# RsmD and a three-helix minibinder: a walk along the interface

The surface we are looking at is a patch of the bacterial enzyme RsmD, which methylates one guanine of 16S ribosomal RNA. The patch mixes greasy side chains with many arginines, so a binder here has both oil and positive charge to answer. Here are the two chains, each numbered from its first residue.

Target, RsmD: MIAGNHGGRMLNAPRGRTTHPMGERVRGAMFNSLISELAGARVLDAYAGTGVVGLEALSRGAKEVVAVEQNRAAQKAITENMQTLNVNYPEYTLFRGRMQQFLGMRSADEFDVIFVDPPYYDFNMHLSTVERIFGLLKPGGLMVLSKPGKCEEVVLPSGIVVVDNRSYGEAHLSYYRREGA

Starting binder, 74 residues: QPIEELGLNDEETKALIKQSIKDIFKKYSGDEKEIVRALTALHNYFSPVLEKSDELNEYFIDVAEEEMRKWRAQ

Computed backbone of the complex, before any changes:
Amino acid sequence: MIAGNHGGRMLNAPRGRTTHPMGERVRGAMFNSLISELAGARVLDAYAGTGVVGLEALSRGAKEVVAVEQNRAAQKAITENMQTLNVNYPEYTLFRGRMQQFLGMRSADEFDVIFVDPPYYDFNMHLSTVERIFGLLKPGGLMVLSKPGKCEEVVLPSGIVVVDNRSYGEAHLSYYRREGA
Amino acid sequence: QPIEELGLNDEETKALIKQSIKDIFKKYSGDEKEIVRALTALHNYFSPVLEKSDELNEYFIDVAEEEMRKWRAQ
Repeated sequence: MIAGNHGGRMLNAPRGRTTHPMGERVRGAMFNSLISELAGARVLDAYAGTGVVGLEALSRGAKEVVAVEQNRAAQKAITENMQTLNVNYPEYTLFRGRMQQFLGMRSADEFDVIFVDPPYYDFNMHLSTVERIFGLLKPGGLMVLSKPGKCEEVVLPSGIVVVDNRSYGEAHLSYYRREGA
Repeated sequence: QPIEELGLNDEETKALIKQSIKDIFKKYSGDEKEIVRALTALHNYFSPVLEKSDELNEYFIDVAEEEMRKWRAQ
């Protein structure tokens, strides 16, 4: 954990990584840019991994996080990290399943901030799911997508605009705003 | 009472999951956001058994998806 109420705490990470997703430095830069977005926010941590992104959002003032993770080892790491930080329902909810299953059970306009970090090795296979995730944004909501340097374009629904792009070595963050309210 | 203290076998747990999900859709008919909130709370209640059993976890998801699909089609 980098900053906020849980700053300086160490979290468990899964072993055996073959690509470098968003590391601590990239997360720090991302969250520093999100200070005004996170206060009191309802957050989705899609493809949550070990939950570090969603848990950092709570530490920085988010009201509630919903995390989606299908991998059992990652789910266990999330539960252990929640215990370490004394984070519980309803502040943090873990959906144990695929993002496509989650999307079938949720309503439109739910979240203020959505983090989307699909596996890089098969990133293009997740694009149709990523495009569906935009429907979960509230008007004025923000989505942060972590992408590899080479990937197919995200097709944006009506009312979604790119507001920033940042590159950090092999990690590329795109920031999308849902216009409105 | 915590789910683990009820002493249910898997078939009894599935029956409770199914009935509890159906009850949510009856109780909150006409309010999708309340259905979603109640399903989230129910998932949390079952979490101790769902985290230990892929079969029970998939059963929960399958029932919830089917009931949501039927409700939306009305």

Two binder helices cover the patch. Helix 2 runs past target residues Y89, T93, R96 and the loop from R106 to E110. Helix 3 lies over F95, Q101, G104 and M105, with D54 near R72 at its start. Everything here is computed: the structures are models, and each verdict on binding is a prediction drawn from a modelled interface, not a measurement. Each mutant starts from the best design so far, so pause at each substitution and guess.

## 1. V36I

We begin on helix 2, where the binder's V36 packs against the target's R106. The substitution V36I adds a little greasy bulk. This mutant ranks far worse in the prediction, and the starting design stays the best design so far. I36 actually touches more, reaching M105 and S107 besides R106, while K33 loses its hydrogen bond to the backbone of D109. Perhaps the extra bulk is hard to fit.

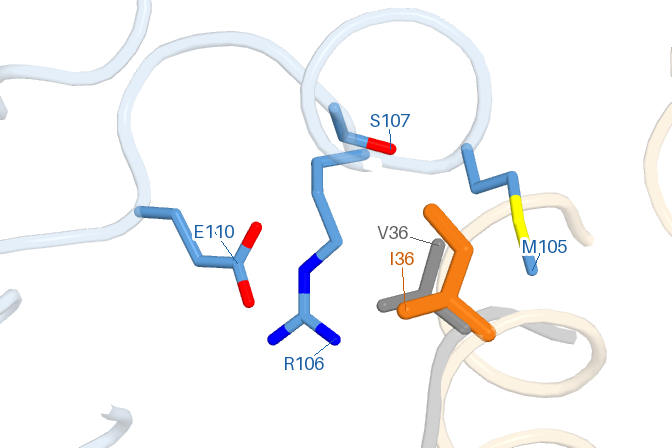
V36I on the binder, with target residues M105, R106, S107 and E110; old side chain gray, new one orange, target blue. The close-ups each come from a single predicted structure, whose polar contacts are dashed; some don't hold up in repeat predictions, and the text doesn't count them.

## 2. A64K

On helix 3, the small A64 sits against the target's M105. A64K puts a long, positively charged chain there. The modelled interface deteriorates badly, and we keep the starting design. The model no longer settles on a reliable placement, so there are no new contacts to read. Size, charge or both could be to blame.

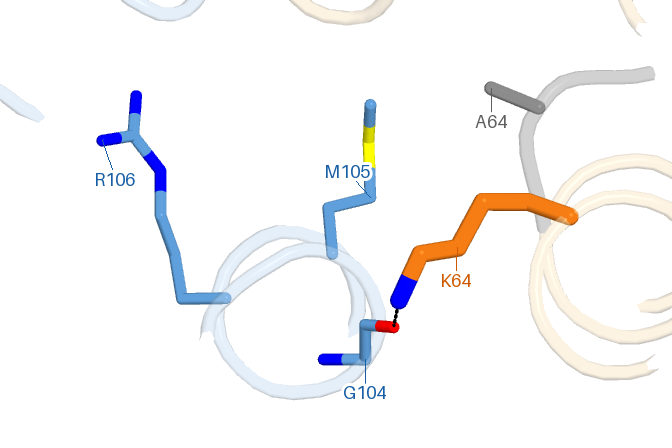
A64K on the binder, with target residues G104, M105 and R106.

## 3. V36T

Back to V36 and its packing on R106. V36T keeps the size close but adds a polar hydroxyl. The mutant comes out behind in the prediction, though not as far behind as V36I, and is set aside. T36 still packs on R106, so the contacts barely change; the likely cost is polarity where a greasy surface serves better.

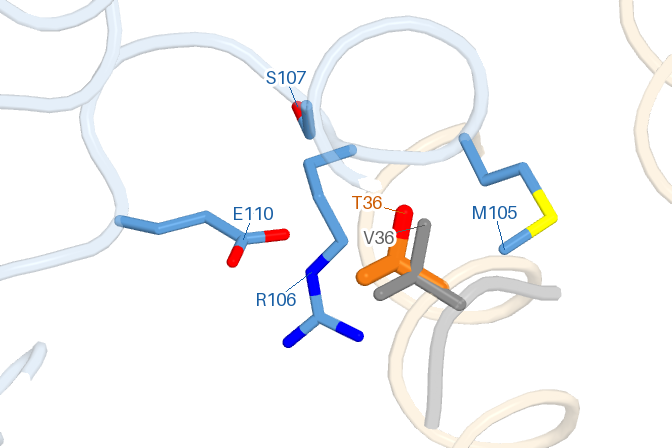
V36T on the binder, with target residues M105, R106, S107 and E110.

## 4. N44T

Further along helix 2, N44 rests against the target's Y89. N44T trades the amide for a smaller side chain. The predicted effect is neutral, and the starting design remains our reference. T44 still packs on Y89, which may be all this position contributes.

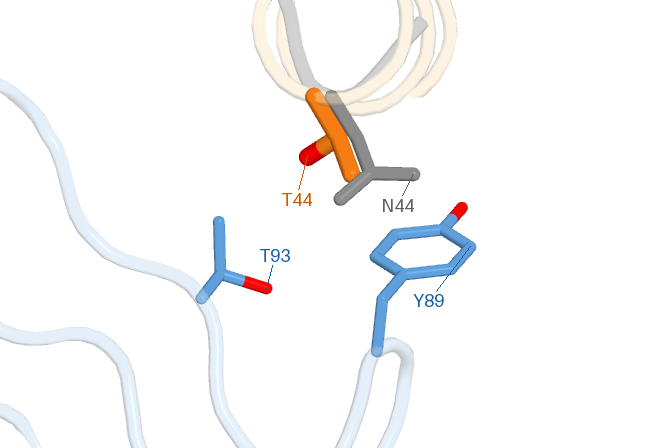
N44T on the binder, with target residues Y89 and T93.

## 5. A64L

We return to A64, beside M105, this time with a greasy replacement: A64L. Binding is predicted to weaken by a large margin, and the substitution is dropped. Again the model finds no trustworthy arrangement. Since leucine carries no charge, bulk looks like the simplest shared explanation for both failures here.

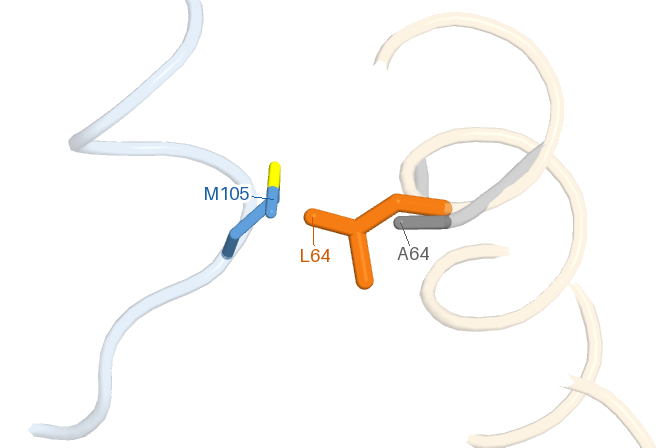
A64L on the binder, laid onto the earlier design's pose, with target residue M105.

## 6. I61Q

One turn earlier on helix 3, I61 packs on the target's F95 and Q101. I61Q swaps that greasy chain for a polar one. This mutant ranks far worse in the prediction, so I61 stays. No dependable pose emerges, and an amide is probably a poor partner for aromatic F95.

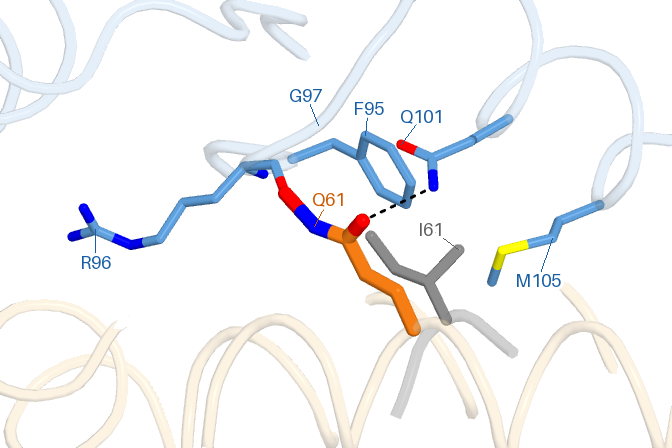
I61Q on the binder, with target residues F95, R96, G97, Q101 and M105.

## 7. T40D

In the middle of helix 2, T40 packs on T93 and hydrogen-bonds to R106. T40D introduces a negative charge. The mutant comes out ahead in the prediction and becomes the best design so far. D40 forms salt bridges with R42 and R106 and still packs on T93, though it also sits near the like-charged E110. Nearby, H43 now packs on R96 while E51 gives up its own packing there. Pairing with two arginines probably outweighs the one repulsion.

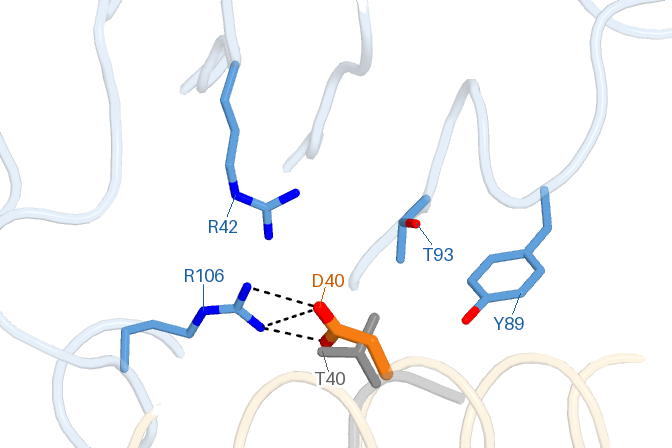
T40D on the binder, with target residues R42, Y89, T93 and R106.

## 8. N44S

With D40 in place, we revisit N44 and its contact with Y89. N44S shrinks the side chain further. In the prediction it ranks level with its parent, so nothing is carried forward. S44 keeps touching Y89, and neighbouring A41 now does too, which may make up for the lost size.

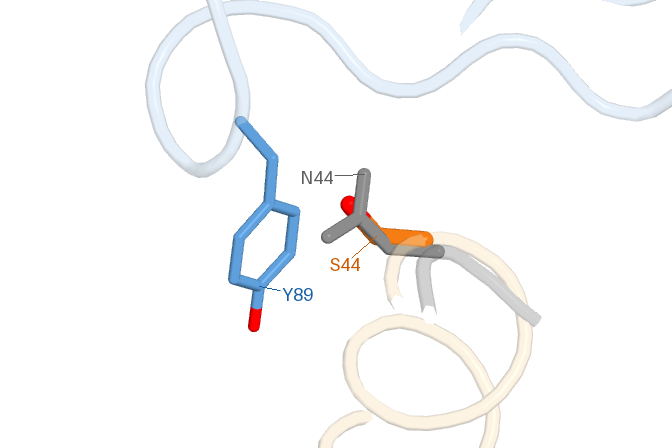
N44S on the binder, with target residue Y89.

## 9. V36E

V36 still packs on R106, an arginine, so a negative charge is a natural thing to wonder about. V36E supplies it. The modelled interface deteriorates sharply, and V36 is retained. E36 packs on R106 and S107 and hydrogen-bonds to S107, both side chain and backbone, yet it also lies close to the negative E110. That repulsion, plus the loss of a compact greasy side chain, may be what hurts.

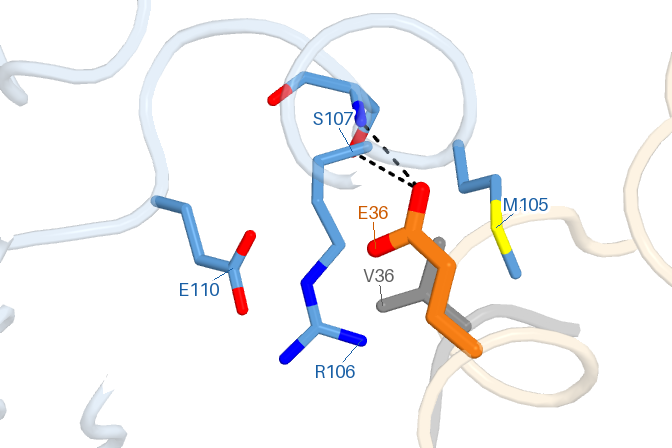
V36E on the binder, with target residues M105, R106, S107 and E110.

## 10. I61P

I61 packs on F95 and Q101, as before. I61P puts a proline, usually a helix breaker, inside helix 3. The predicted effect is negligible, and the best design so far keeps its isoleucine. P61 holds on to Q101 but not F95, which H43 now covers. L50 gains contacts with R72 and R96, while E51 loses its salt bridge with R96, and K33 and N57 lose hydrogen bonds to the target's backbone. Gains and losses may cancel; proline is at least still nonpolar, unlike glutamine.

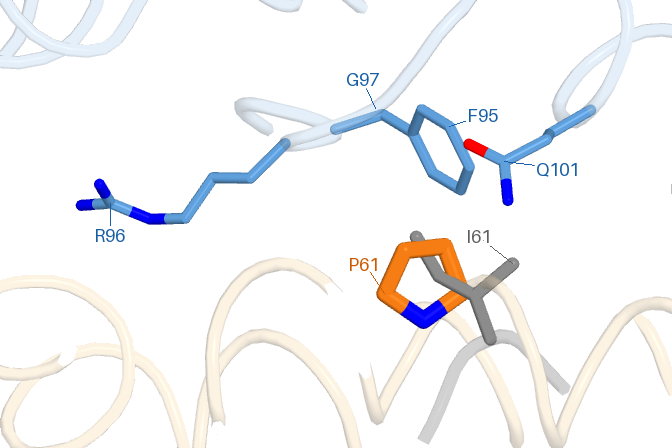
I61P on the binder, with target residues F95, R96, G97 and Q101.

## 11. S53A

S53 sits in the loop between the two helices, only grazing the target's R72. S53A removes its hydroxyl. The mutant is predicted to bind about as well as its parent, and it is not adopted. A53 is just as marginal, and the only shift is E32 packing on S107. A residue with so little contact probably has little to lose.

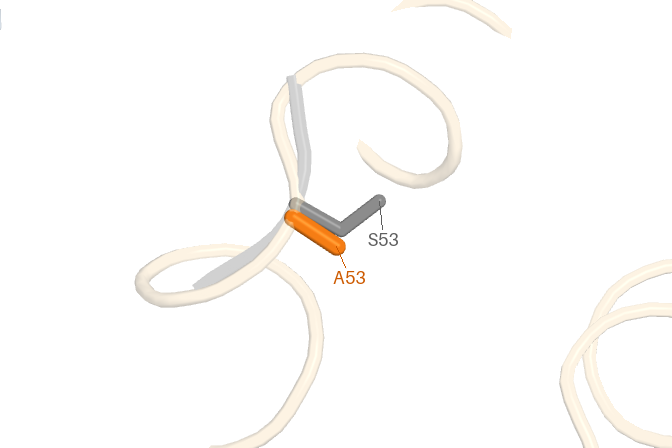
S53A on the binder; no target residue is close enough to be drawn.

## 12. E65L

On helix 3, E65 lies against Q101 and M105. E65L exchanges its charge for a greasy chain. This substitution is predicted to strengthen binding, and the T40D/E65L mutant becomes the best design so far. L65 packs on Q101, M105 and now G104, while E32 packs on S107. Leucine is likely a better match than glutamate for nonpolar M105.

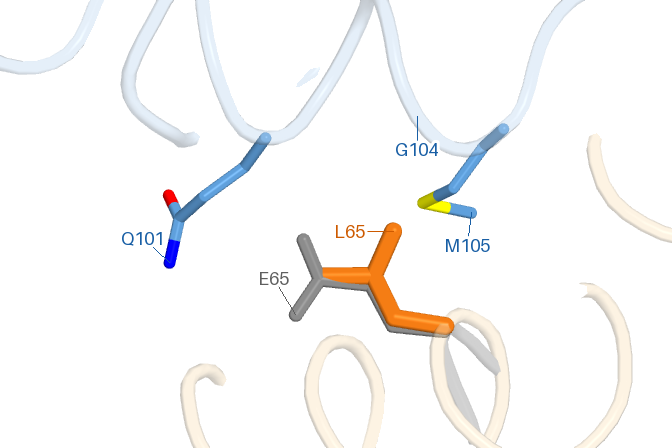
E65L on the binder, with target residues Q101, G104 and M105.

## 13. E51Y

Near the end of helix 2, E51 makes a salt bridge with R96 and packs on it, and its backbone hydrogen-bonds to R72. E51Y brings in a large aromatic ring. The prediction shows no real change, so E51 stays. Y51 packs on T79 and L94 and hydrogen-bonds to the backbone of L94. D54 picks up a salt bridge with R96, but R37 loses its own with E64. New contacts seem to pay for lost ones.

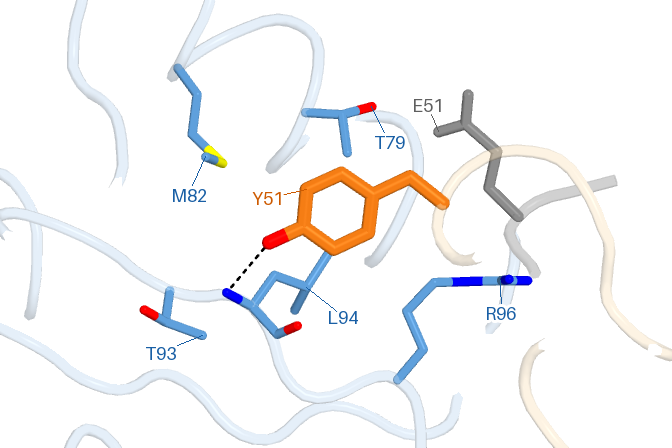
E51Y on the binder, with target residues T79, M82, T93, L94 and R96.

## 14. D40L

Now the earlier gain is tested: D40 has its salt bridges with R42 and R106 and its packing on T93. D40L gives up the charge altogether. The mutant ranks on a par with its parent in the prediction, and D40 is kept. L40 packs on V66, T93 and F95, and H43 joins it on F95. Greasy contact apparently can stand in for the charge pairs here.

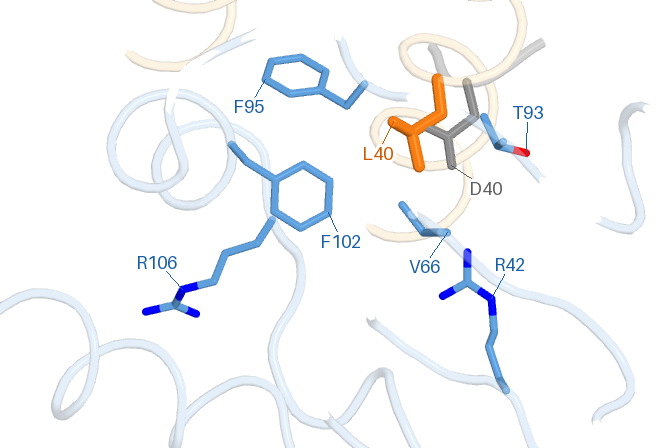
D40L on the binder, with target residues R42, V66, T93, F95, F102 and R106.

## 15. E51Q

E51 again, with its salt bridge to R96. E51Q keeps the shape but removes the charge. The modelled interface neither improves nor deteriorates noticeably, and the substitution goes no further. Q51 hydrogen-bonds to R96, and its backbone still bonds to R72. A neutral polar contact seems to be enough.

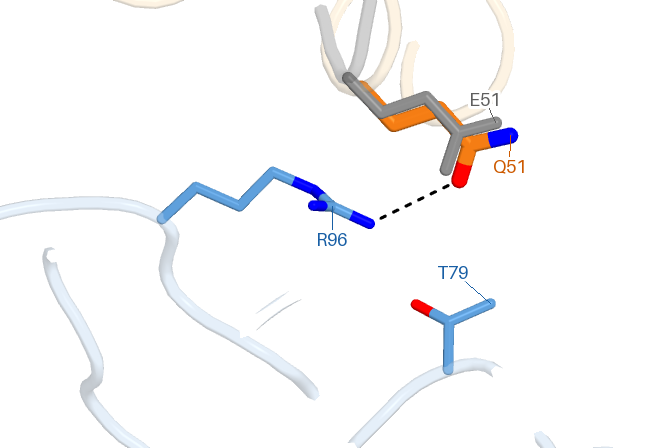
E51Q on the binder, with target residues T79 and R96.

## 16. D54Y

At the start of helix 3, D54 packs on R72 and forms a salt bridge with it. D54Y replaces the charge with a ring. The predicted effect is again close to nil, and D54 remains. Y54 finds no lasting contact with the target, so the contacts don't explain why the loss costs so little.

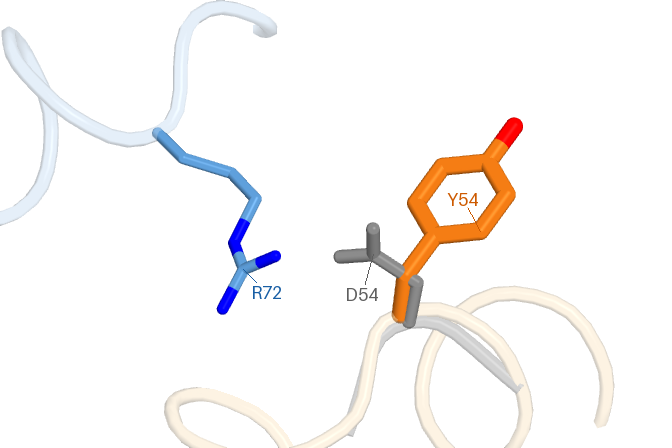
D54Y on the binder, with target residue R72.

## What this target wants

The overall best is the T40D/E65L mutant, predicted to bind far better than the starting design, with a confidently modelled interface.

Final design: QPIEELGLNDEETKALIKQSIKDIFKKYSGDEKEIVRALDALHNYFSPVLEKSDELNEYFIDVALEEMRKWRAQ

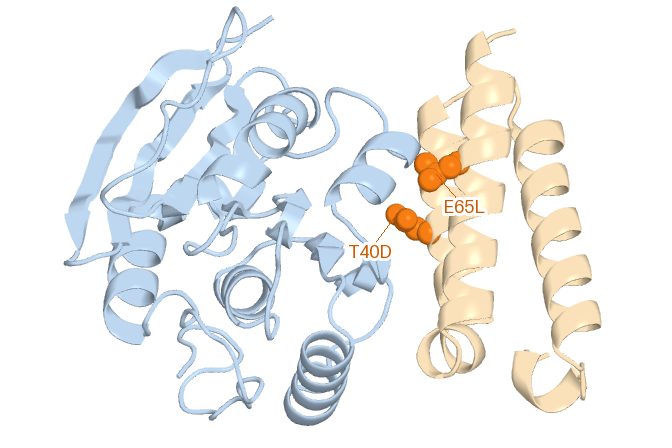
The whole final complex, target pale blue and binder pale orange, with the side chains that differ from the start as orange spheres.

The predictions favor a compact, greasy helix 3 against F95, Q101 and M105. Position 64 wants to stay small: both larger side chains fail there. Position 65 does better with leucine than with glutamate. Position 61 tolerates proline but not glutamine, so avoiding polar chains looks wise, though on only two tests.

On helix 2, position 36 favors valine; added bulk, polarity and negative charge all come out behind. Position 40 gains from aspartate facing R42 and R106, yet leucine does equally well, so charge is one solution and not a requirement. Positions 44, 51, 53 and 54 are forgiving of the substitutions tried. At 51 and 54 especially, a visible salt bridge to an arginine is no promise of a predicted gain.